Nanobody candidates against a Steinernema autophagy-related protein

The target is an autophagy-related protein from the nematode Steinernema, shown here as the modelled chain: MLGPYPKRAMYKKSFQESRNFADRRVQFQRVQQSNPDKVPVIIERYAGETALPEMDSCQFLVHADTTLSQLIYLVRVRLQLTPSQALMLYVNNAMVSSSTTIRRVQRDFANEDGFVYITYASQSAFG

The starting design is a nanobody, with residues numbered sequentially along the chain: QVQLQESGGGLVQAGGSLRLSCAASGRTYGLLSMGWFRQAPGKEREFVTAIDIISYDTNYADSVKGRFTISRDNAKNTAYLQMNSLKPEDTAVYYCAGSNRESFSSLSEADYWGQGTQVTVSS

In silico complex, binder last:
Amino acid sequence: MLGPYPKRAMYKKSFQESRNFADRRVQFQRVQQSNPDKVPVIIERYAGETALPEMDSCQFLVHADTTLSQLIYLVRVRLQLTPSQALMLYVNNAMVSSSTTIRRVQRDFANEDGFVYITYASQSAFG
Amino acid sequence: QVQLQESGGGLVQAGGSLRLSCAASGRTYGLLSMGWFRQAPGKEREFVTAIDIISYDTNYADSVKGRFTISRDNAKNTAYLQMNSLKPEDTAVYYCAGSNRESFSSLSEADYWGQGTQVTVSS
Repeated sequence: MLGPYPKRAMYKKSFQESRNFADRRVQFQRVQQSNPDKVPVIIERYAGETALPEMDSCQFLVHADTTLSQLIYLVRVRLQLTPSQALMLYVNNAMVSSSTTIRRVQRDFANEDGFVYITYASQSAFG
Repeated sequence: QVQLQESGGGLVQAGGSLRLSCAASGRTYGLLSMGWFRQAPGKEREFVTAIDIISYDTNYADSVKGRFTISRDNAKNTAYLQMNSLKPEDTAVYYCAGSNRESFSSLSEADYWGQGTQVTVSS
């Protein structure tokens, strides 16, 4: 009945799981102070996702005028998706209009640590 | 398709300045970087500068660092190249380029091209 299993020690922790709040807050403040026209963003795969790979990096520094539609295309390129492969972005587990700038996303949806958290999935999630 | 419309070339004395513009239109939501190459008479087209449309991080050829500045207006899908302290060696046809990549520094990395604009720097 027992077969080979992936090693549990290979589980990749999320950005929030690997860093306590105080460290994330300090990191945010440092990056934001040095980059007043940009927004620190964390983009990660939905935990339940089975079709899309993880990206190499989850930390992005995004200009305030960039839109979510531009971030969607960035993620598609990073994952090397074909046009037929579905991709959805969620901000704090909710869909937000793709025309929304990251400045507005930061204003309305930033985490208490200051970062904007975005999750990507191939299918409907969160709901 | 992305279409790139260039403007701003001309004749200028050494030490002078010019500003180039490149407006992108068409299916621009997938455009991740913009920039310029240039081609002097008898030479290969060479990289000048690029800007990442997501982060606005910039990259410059060594020959133009400190003299040229690239910038962007995202609402207008337009990149600008401010060229200061121009030298006769800067004389070339300047080609706006765009890419589906986050950056570029070689011809093979550019996906879209403008028609080119002449910049002439007289001694």

Every structure and every binding outcome on this page was computed, not measured, so whether any of these designs really binds is unknown.

The first candidate carried Y29S/I53R. Tyr29, in CDR1, had only light contact with the target's Ser69, Gln70 and Tyr73, and Ile53, in CDR2, only grazed the target's Thr66 and Gln70. The candidate scored far below the starting design, which remained the current lead. The model found no placement it could trust, so no new contacts can be read. Ser is much smaller than Tyr and Arg brings a positive charge, but the slight original contacts don't explain so large a drop.

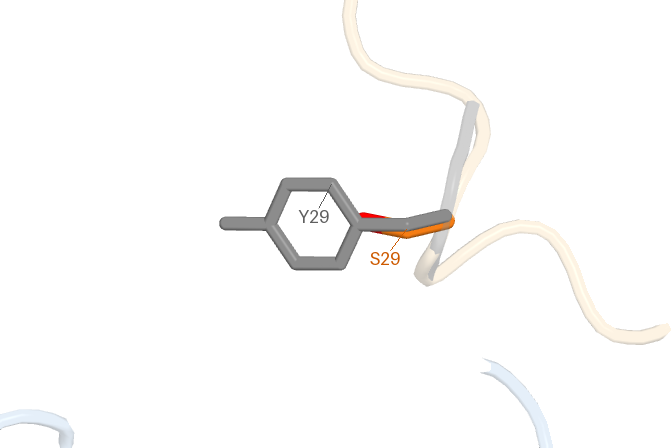
Y29S laid onto the earlier design's pose, old side chain gray and new one orange; no target residue (blue in these close-ups) is near enough to be drawn. Each close-up shows one of several predicted models, with close polar atoms joined by dashes; the text goes by what most predictions agree on, which may be fewer bonds.

Next came Y29L/I53L, at the same two lightly touching positions. This pair was also a far poorer predicted binder than the current lead, which was kept. The complex again had no reliable placement. Both replacements are hydrophobic, and the contacts offer no clear reason for the result.

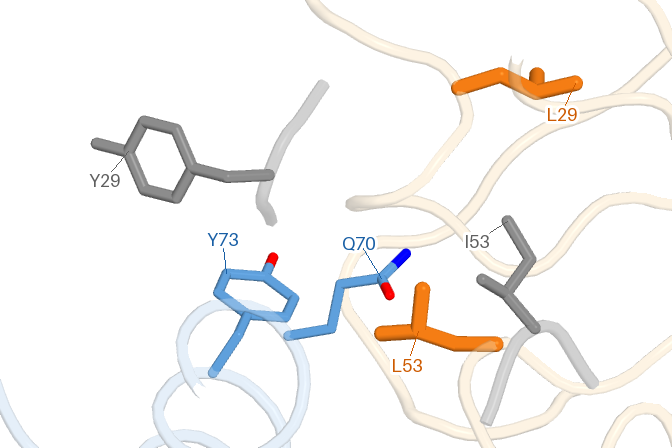
Y29L and I53L, with the target's Gln70 and Tyr73.

The third candidate combined I53L/S55R/D57E/E102D. In CDR2, the backbone of Ser55 hydrogen-bonded to the target's Lys38, and Asp57 formed a salt bridge with that same lysine. In CDR3, Glu102 packed against the target's Leu74 and paired with the charge of Arg78. The candidate was predicted to bind far more weakly, and the lead did not change. No dependable interface was modelled. D57E and E102D both keep the negative charge, so lost charge is not the explanation; a large, positive Arg55 near Lys38 may have been unwelcome, though four replacements came together.

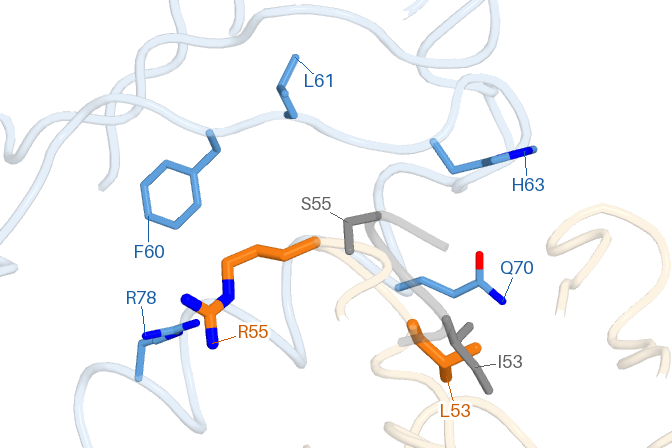
S55R and I53L, with target residues including Leu61, His63, Gln70 and Arg78.

G30M/L32I/I53T/S55H followed. Gly30, in CDR1, just brushed the target's Tyr73, while its neighbour Leu32 packed on Tyr73, Leu74 and Val77 of the target. Ile53 and Ser55 had the contacts already described. In the prediction this candidate came out far behind the current lead, which stayed in place. Its position on the target could not be settled. Ile is as greasy as Leu but differently shaped, so fit around residue 32 may matter; the other three replacements cloud that reading.

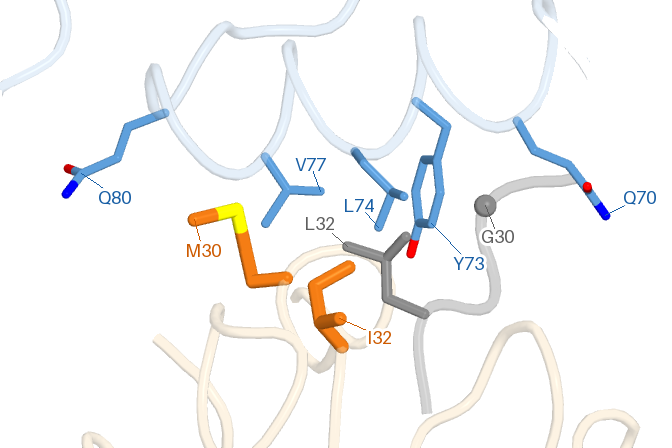
L32I and G30M, with target residues including Gln70, Tyr73, Leu74 and Val77.

Another set of four was G30R/D52N/Y56G/S105N. Tyr56, in CDR2, packed on the target's His63; Asp52 in CDR2 and Ser105 in CDR3 had no steady contact with the target. The candidate scored below the current lead, by a clear but less drastic margin, and was not carried forward. Here the interface could be read. Arg30 packed on Tyr73 and the binder's Tyr29 gained packing on Ser69, but Gly56 touched nothing steadily, and the framework residue Asn74 lost its hydrogen bonds to Gln70 and to the backbone of Asp65. Removing the aromatic side chain at 56 probably cost more than Arg30 returned.

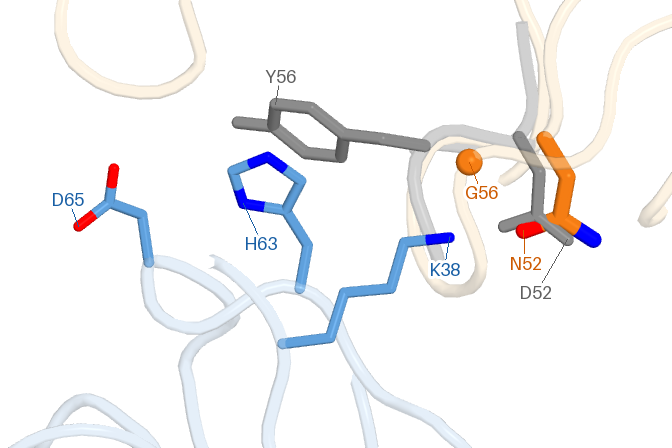
Y56G and D52N, with the target's Lys38, His63 and Asp65.

The next candidate had L32D/D57G, altering the Leu32 packing on Tyr73, Leu74 and Val77 and the Asp57 salt bridge with the target's Lys38. It was a far poorer predicted binder, and the lead stood. The model gave no usable view of the new contacts. A likely reason is that a charged Asp suits the greasy surroundings of residue 32 badly, while Gly57 cannot pair with Lys38; the two effects can't be separated.

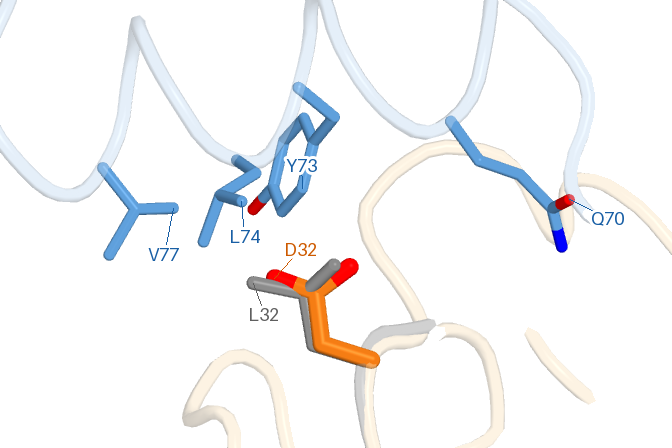
L32D laid onto the earlier design's pose, with the target's Gln70, Tyr73, Leu74 and Val77.

L32M/N100Y changed Leu32 again, together with Asn100, a CDR3 residue that packed on the target's Tyr73. The prediction put this candidate far behind, leaving the current lead as it was. The docked arrangement was too uncertain to interpret. Met is still hydrophobic but longer and more flexible than Leu, and Tyr is much larger than Asn, so altered size and shape may have disturbed the fit.

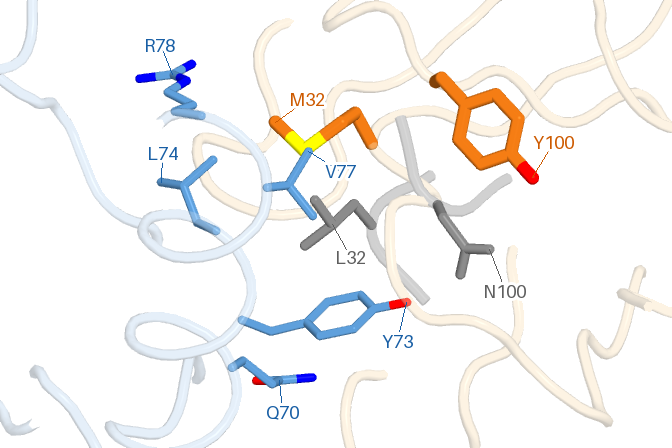
L32M and N100Y, with target residues including Tyr73, Leu74, Val77 and Arg78.

D57W/N100W placed two tryptophans at the positions that had paired with Lys38 and packed on Tyr73. The candidate was predicted to bind far more weakly than the current lead, which was retained. No firm contacts emerged. Trp57 is bulky and cannot replace the negative charge of Asp beside Lys38, which is a plausible part of the loss.

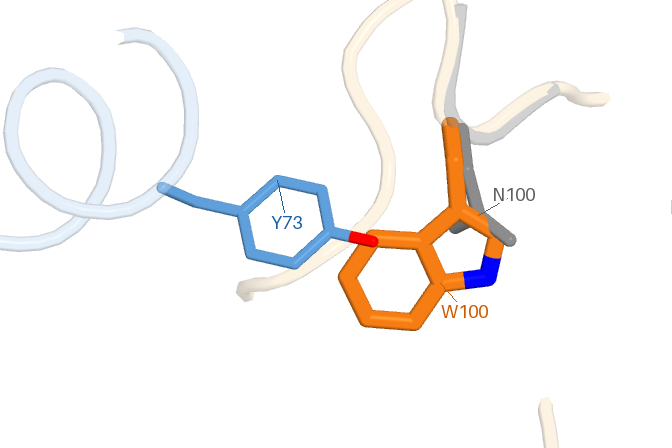
N100W laid onto the earlier design's pose, with the target's Tyr73.

The candidate after that joined L32V to I54L. Ile54, in CDR2, packed on the target's Val62, Thr66, Gln70 and Leu74, while its backbone hydrogen-bonded to His63 and Thr66. The outcome was far below the current lead, so neither replacement was kept. The model was again unsure where the binder sat. Both new residues are hydrophobic, which suggests that greasiness alone is not enough and that side-chain shape counts too.

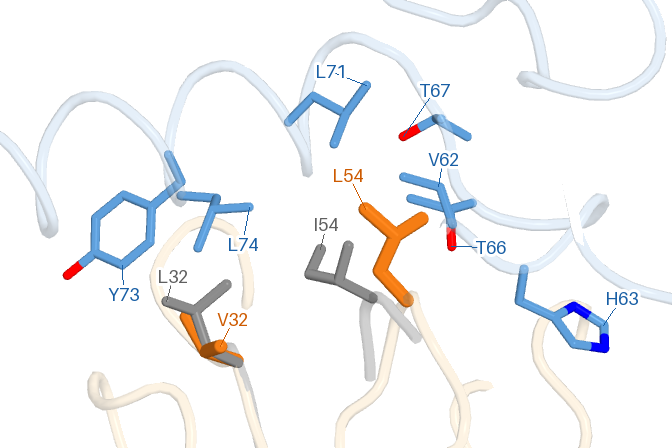
I54L and L32V laid onto the earlier design's pose, with target residues including Val62, His63, Thr66, Tyr73 and Leu74.

G30I/D52N was tried next, at the Gly30 that just brushed Tyr73 and the Asp52 without steady contact. This candidate scored above the starting design and became the current lead. Ile30 now packed on the target's Tyr73, while Asn52 still made no steady contact. The likely gain is hydrophobic surface against an aromatic ring where Gly had no side chain to offer, though D52N came along with it.

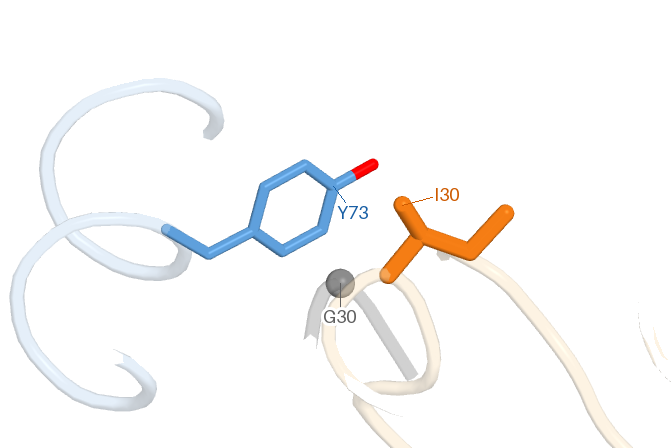
G30I, with the target's Tyr73.

On this new lead, I54L returned alongside N100D. Ile54 had kept all its contacts, whereas Asn100 now had only slight contact with Tyr73 and Val77. The pair came out far behind in the prediction, and the lead with Ile30 and Asn52 was kept. No trustworthy interface resulted. Leu has the same size as Ile but a different shape, which may not suit the space around residue 54; N100D also added a negative charge, so the cause is not isolated.

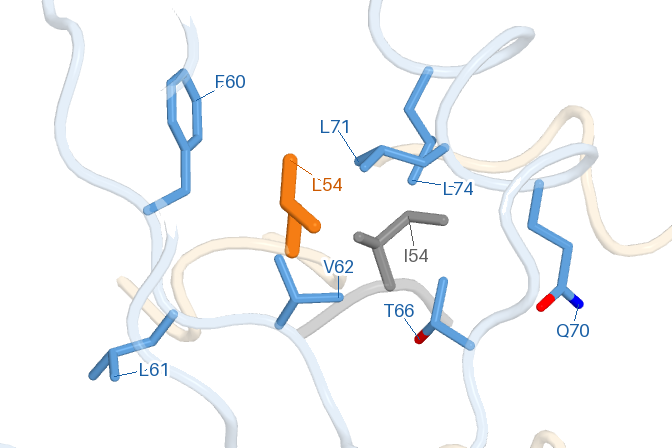
I54L, with target residues including Val62, Thr66, Gln70, Leu71 and Leu74.

Y29L/S33A/N100K/S105N came next. Tyr29 grazed the target's Tyr73, Asn100 lightly met Tyr73 and Val77, and Ser33 in CDR1 and Ser105 in CDR3 had no steady contact. The candidate was predicted to bind more tightly than the current lead and replaced it. Leu29 packed on Ser69 and Gln70, while Lys100 lost the slight contacts of Asn100. The added packing by Leu29 may have helped, but Y29L had fared far worse beside I53L on the starting design, so its value seems to depend on its company.

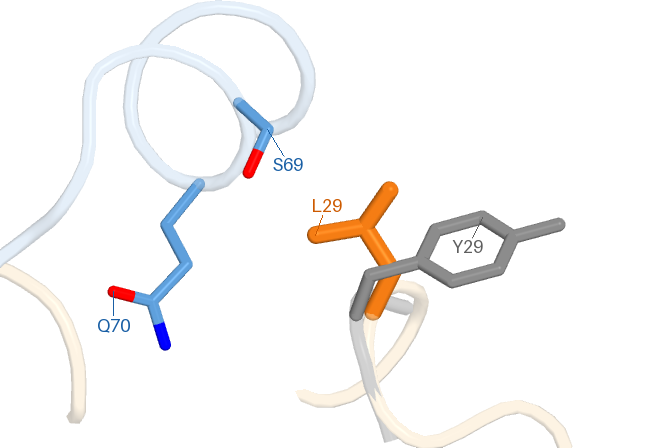
Y29L, with the target's Ser69 and Gln70.

L29N/I53M/I54E/S55Q then altered one CDR1 and three CDR2 residues: Leu29 with its new packing, the lightly touching Ile53, the well-packed Ile54, and Ser55 with its backbone bond to Lys38. The candidate was a far poorer predicted binder and was set aside. Its placement was not reliable. Glu54 would put a negative charge among hydrophobic neighbours such as Val62 and Leu74, a likely but unisolated cause.

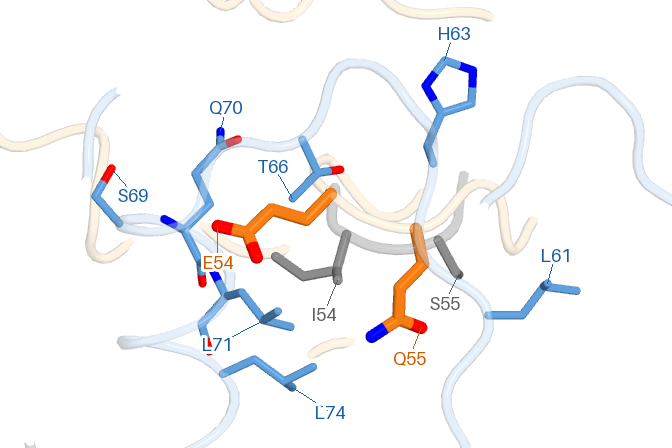
I54E and S55Q laid onto the earlier design's pose, with target residues including His63, Thr66, Gln70 and Leu74.

I53L/S103R followed. Ile53 still only skimmed Thr66 and Gln70, and Ser103, in CDR3, had no steady contact. This candidate came out ahead in the prediction and became the current lead. Leu53 made the same faint contacts as Ile53, and Arg103 reached nothing steadily, so the contacts don't explain the gain.

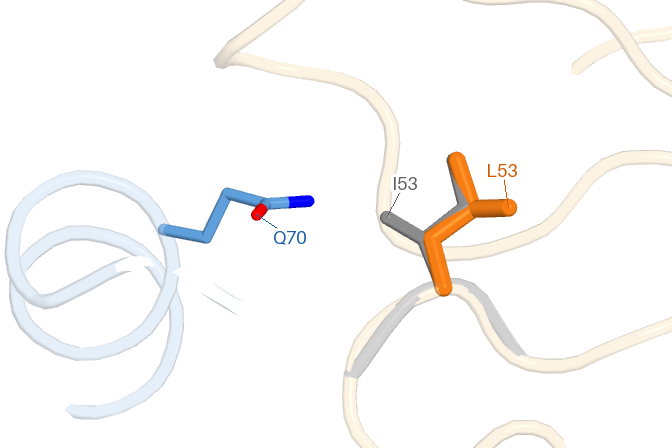
I53L, with the target's Gln70.

I54T/S55G/Y56L/E102K changed three neighbouring CDR2 residues and Glu102, which now packed on Leu74 and Arg78 as well as forming its salt bridge with Arg78. The result was far below the current lead, which held its place. The model could not fix the complex in a convincing position. Lys102 would set a positive charge near the positive Arg78, a probable contributor among four replacements.

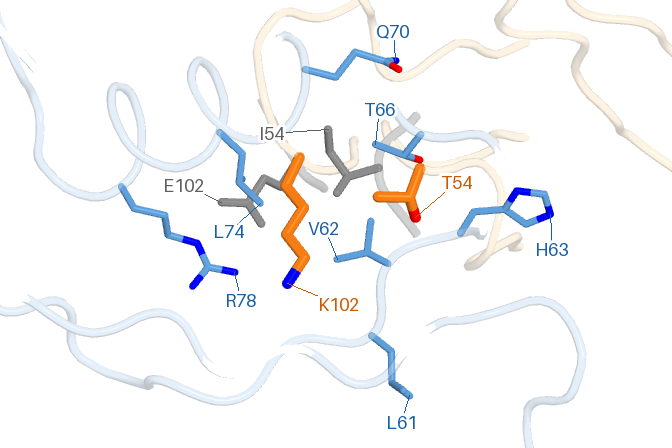
I54T and E102K laid onto the earlier design's pose, with target residues including Val62, His63, Leu74 and Arg78.

I30W/S55W substituted Trp for Ile30, which packed on Tyr73, and for Ser55, whose backbone bonded to Lys38. The candidate was predicted to bind far more weakly, so the lead was unchanged. No clear set of contacts was obtained. Trp is much larger than either original residue, and crowding is a reasonable suspicion.

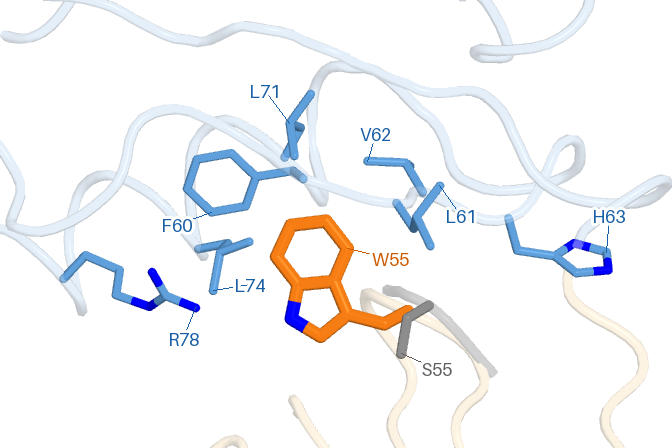
S55W laid onto the earlier design's pose, with target residues including Leu61, His63, Leu74 and Arg78.

I30S/D57S was a gentler pair in size, affecting the packing on Tyr73 and the salt bridge with Lys38. It was still a poorer predicted binder, by a plain margin, and was not carried forward. Ser30 packed on Tyr73 and added a backbone hydrogen bond to it, but Ser57 only skimmed Lys38. Losing the charge pair probably outweighed the added bond.

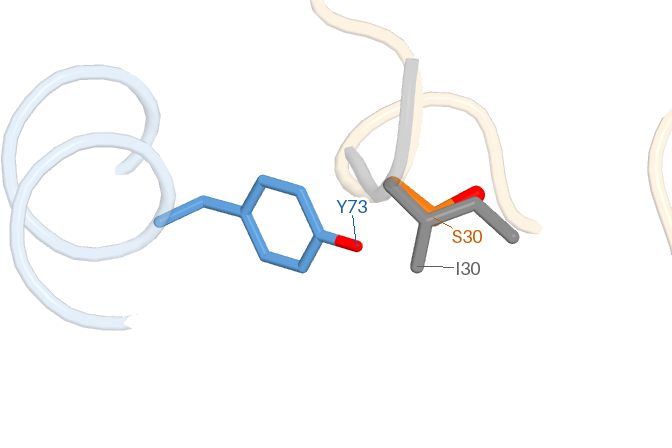
I30S, with the target's Tyr73.

L29Y/I30R/Y56G/A110V touched the packing on Ser69 and Gln70, on Tyr73 and on His63, plus Ala110 in CDR3, which had no steady contact. The candidate scored far below the current lead, which again stayed. Its interface could not be modelled with confidence. Gly56 removes the aromatic side chain facing His63, one likely loss among several.

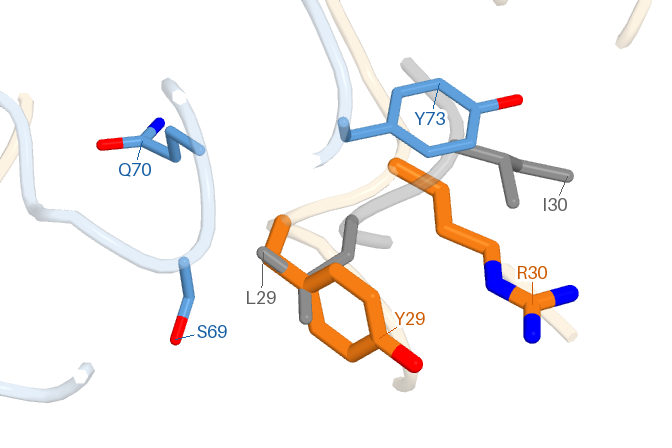
L29Y and I30R, with the target's Ser69, Gln70 and Tyr73.

The best design overall was therefore the I53L/S103R candidate, which also carries G30I/D52N and Y29L/S33A/N100K/S105N, and which is predicted to bind far more tightly than the starting design: QVQLQESGGGLVQAGGSLRLSCAASGRTLILLAMGWFRQAPGKEREFVTAINLISYDTNYADSVKGRFTISRDNAKNTAYLQMNSLKPEDTAVYYCAGSKRERFNSLSEADYWGQGTQVTVSS

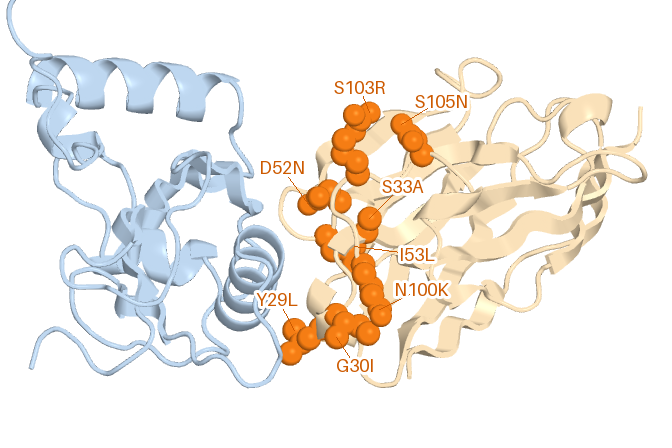
The whole final complex, target pale blue and binder pale orange, with the side chains that differ from the start as orange spheres.

What the predictions favor against this target is a hydrophobic core with charged pairs at its edges. Leu32 and Ile54 carry that core. Ile, Val, Met and Asp at 32, and Leu, Thr and Glu at 54, all appeared in candidates that fell far behind, always with other replacements, so keeping the original residues is the cautious choice. At 30, Ile facing the target's Tyr73 is favored; Ser and Arg also packed there, but in weaker predicted combinations. Leu29 adds packing on Ser69 and Gln70, though its benefit depended on context.

At the edges, Asp57 suits Lys38 and Glu102 suits Arg78. Losing or reversing these charges is best avoided, and even the charge-preserving D57E and E102D sat in a failed set. Tyr56 is worth keeping for its aromatic packing on His63, as is Ser55, whose backbone meets Lys38 and whose five replacements all came in much poorer candidates. Asn74, never replaced, is best left to hydrogen-bond with Gln70 and the backbone of Asp65. Position 53 touches the target only lightly, and Leu there went both ways. Position 100 accepted Lys in one improved combination, while Tyr, Trp and Asp came in failed ones. Single replacements would be needed to settle most of these points.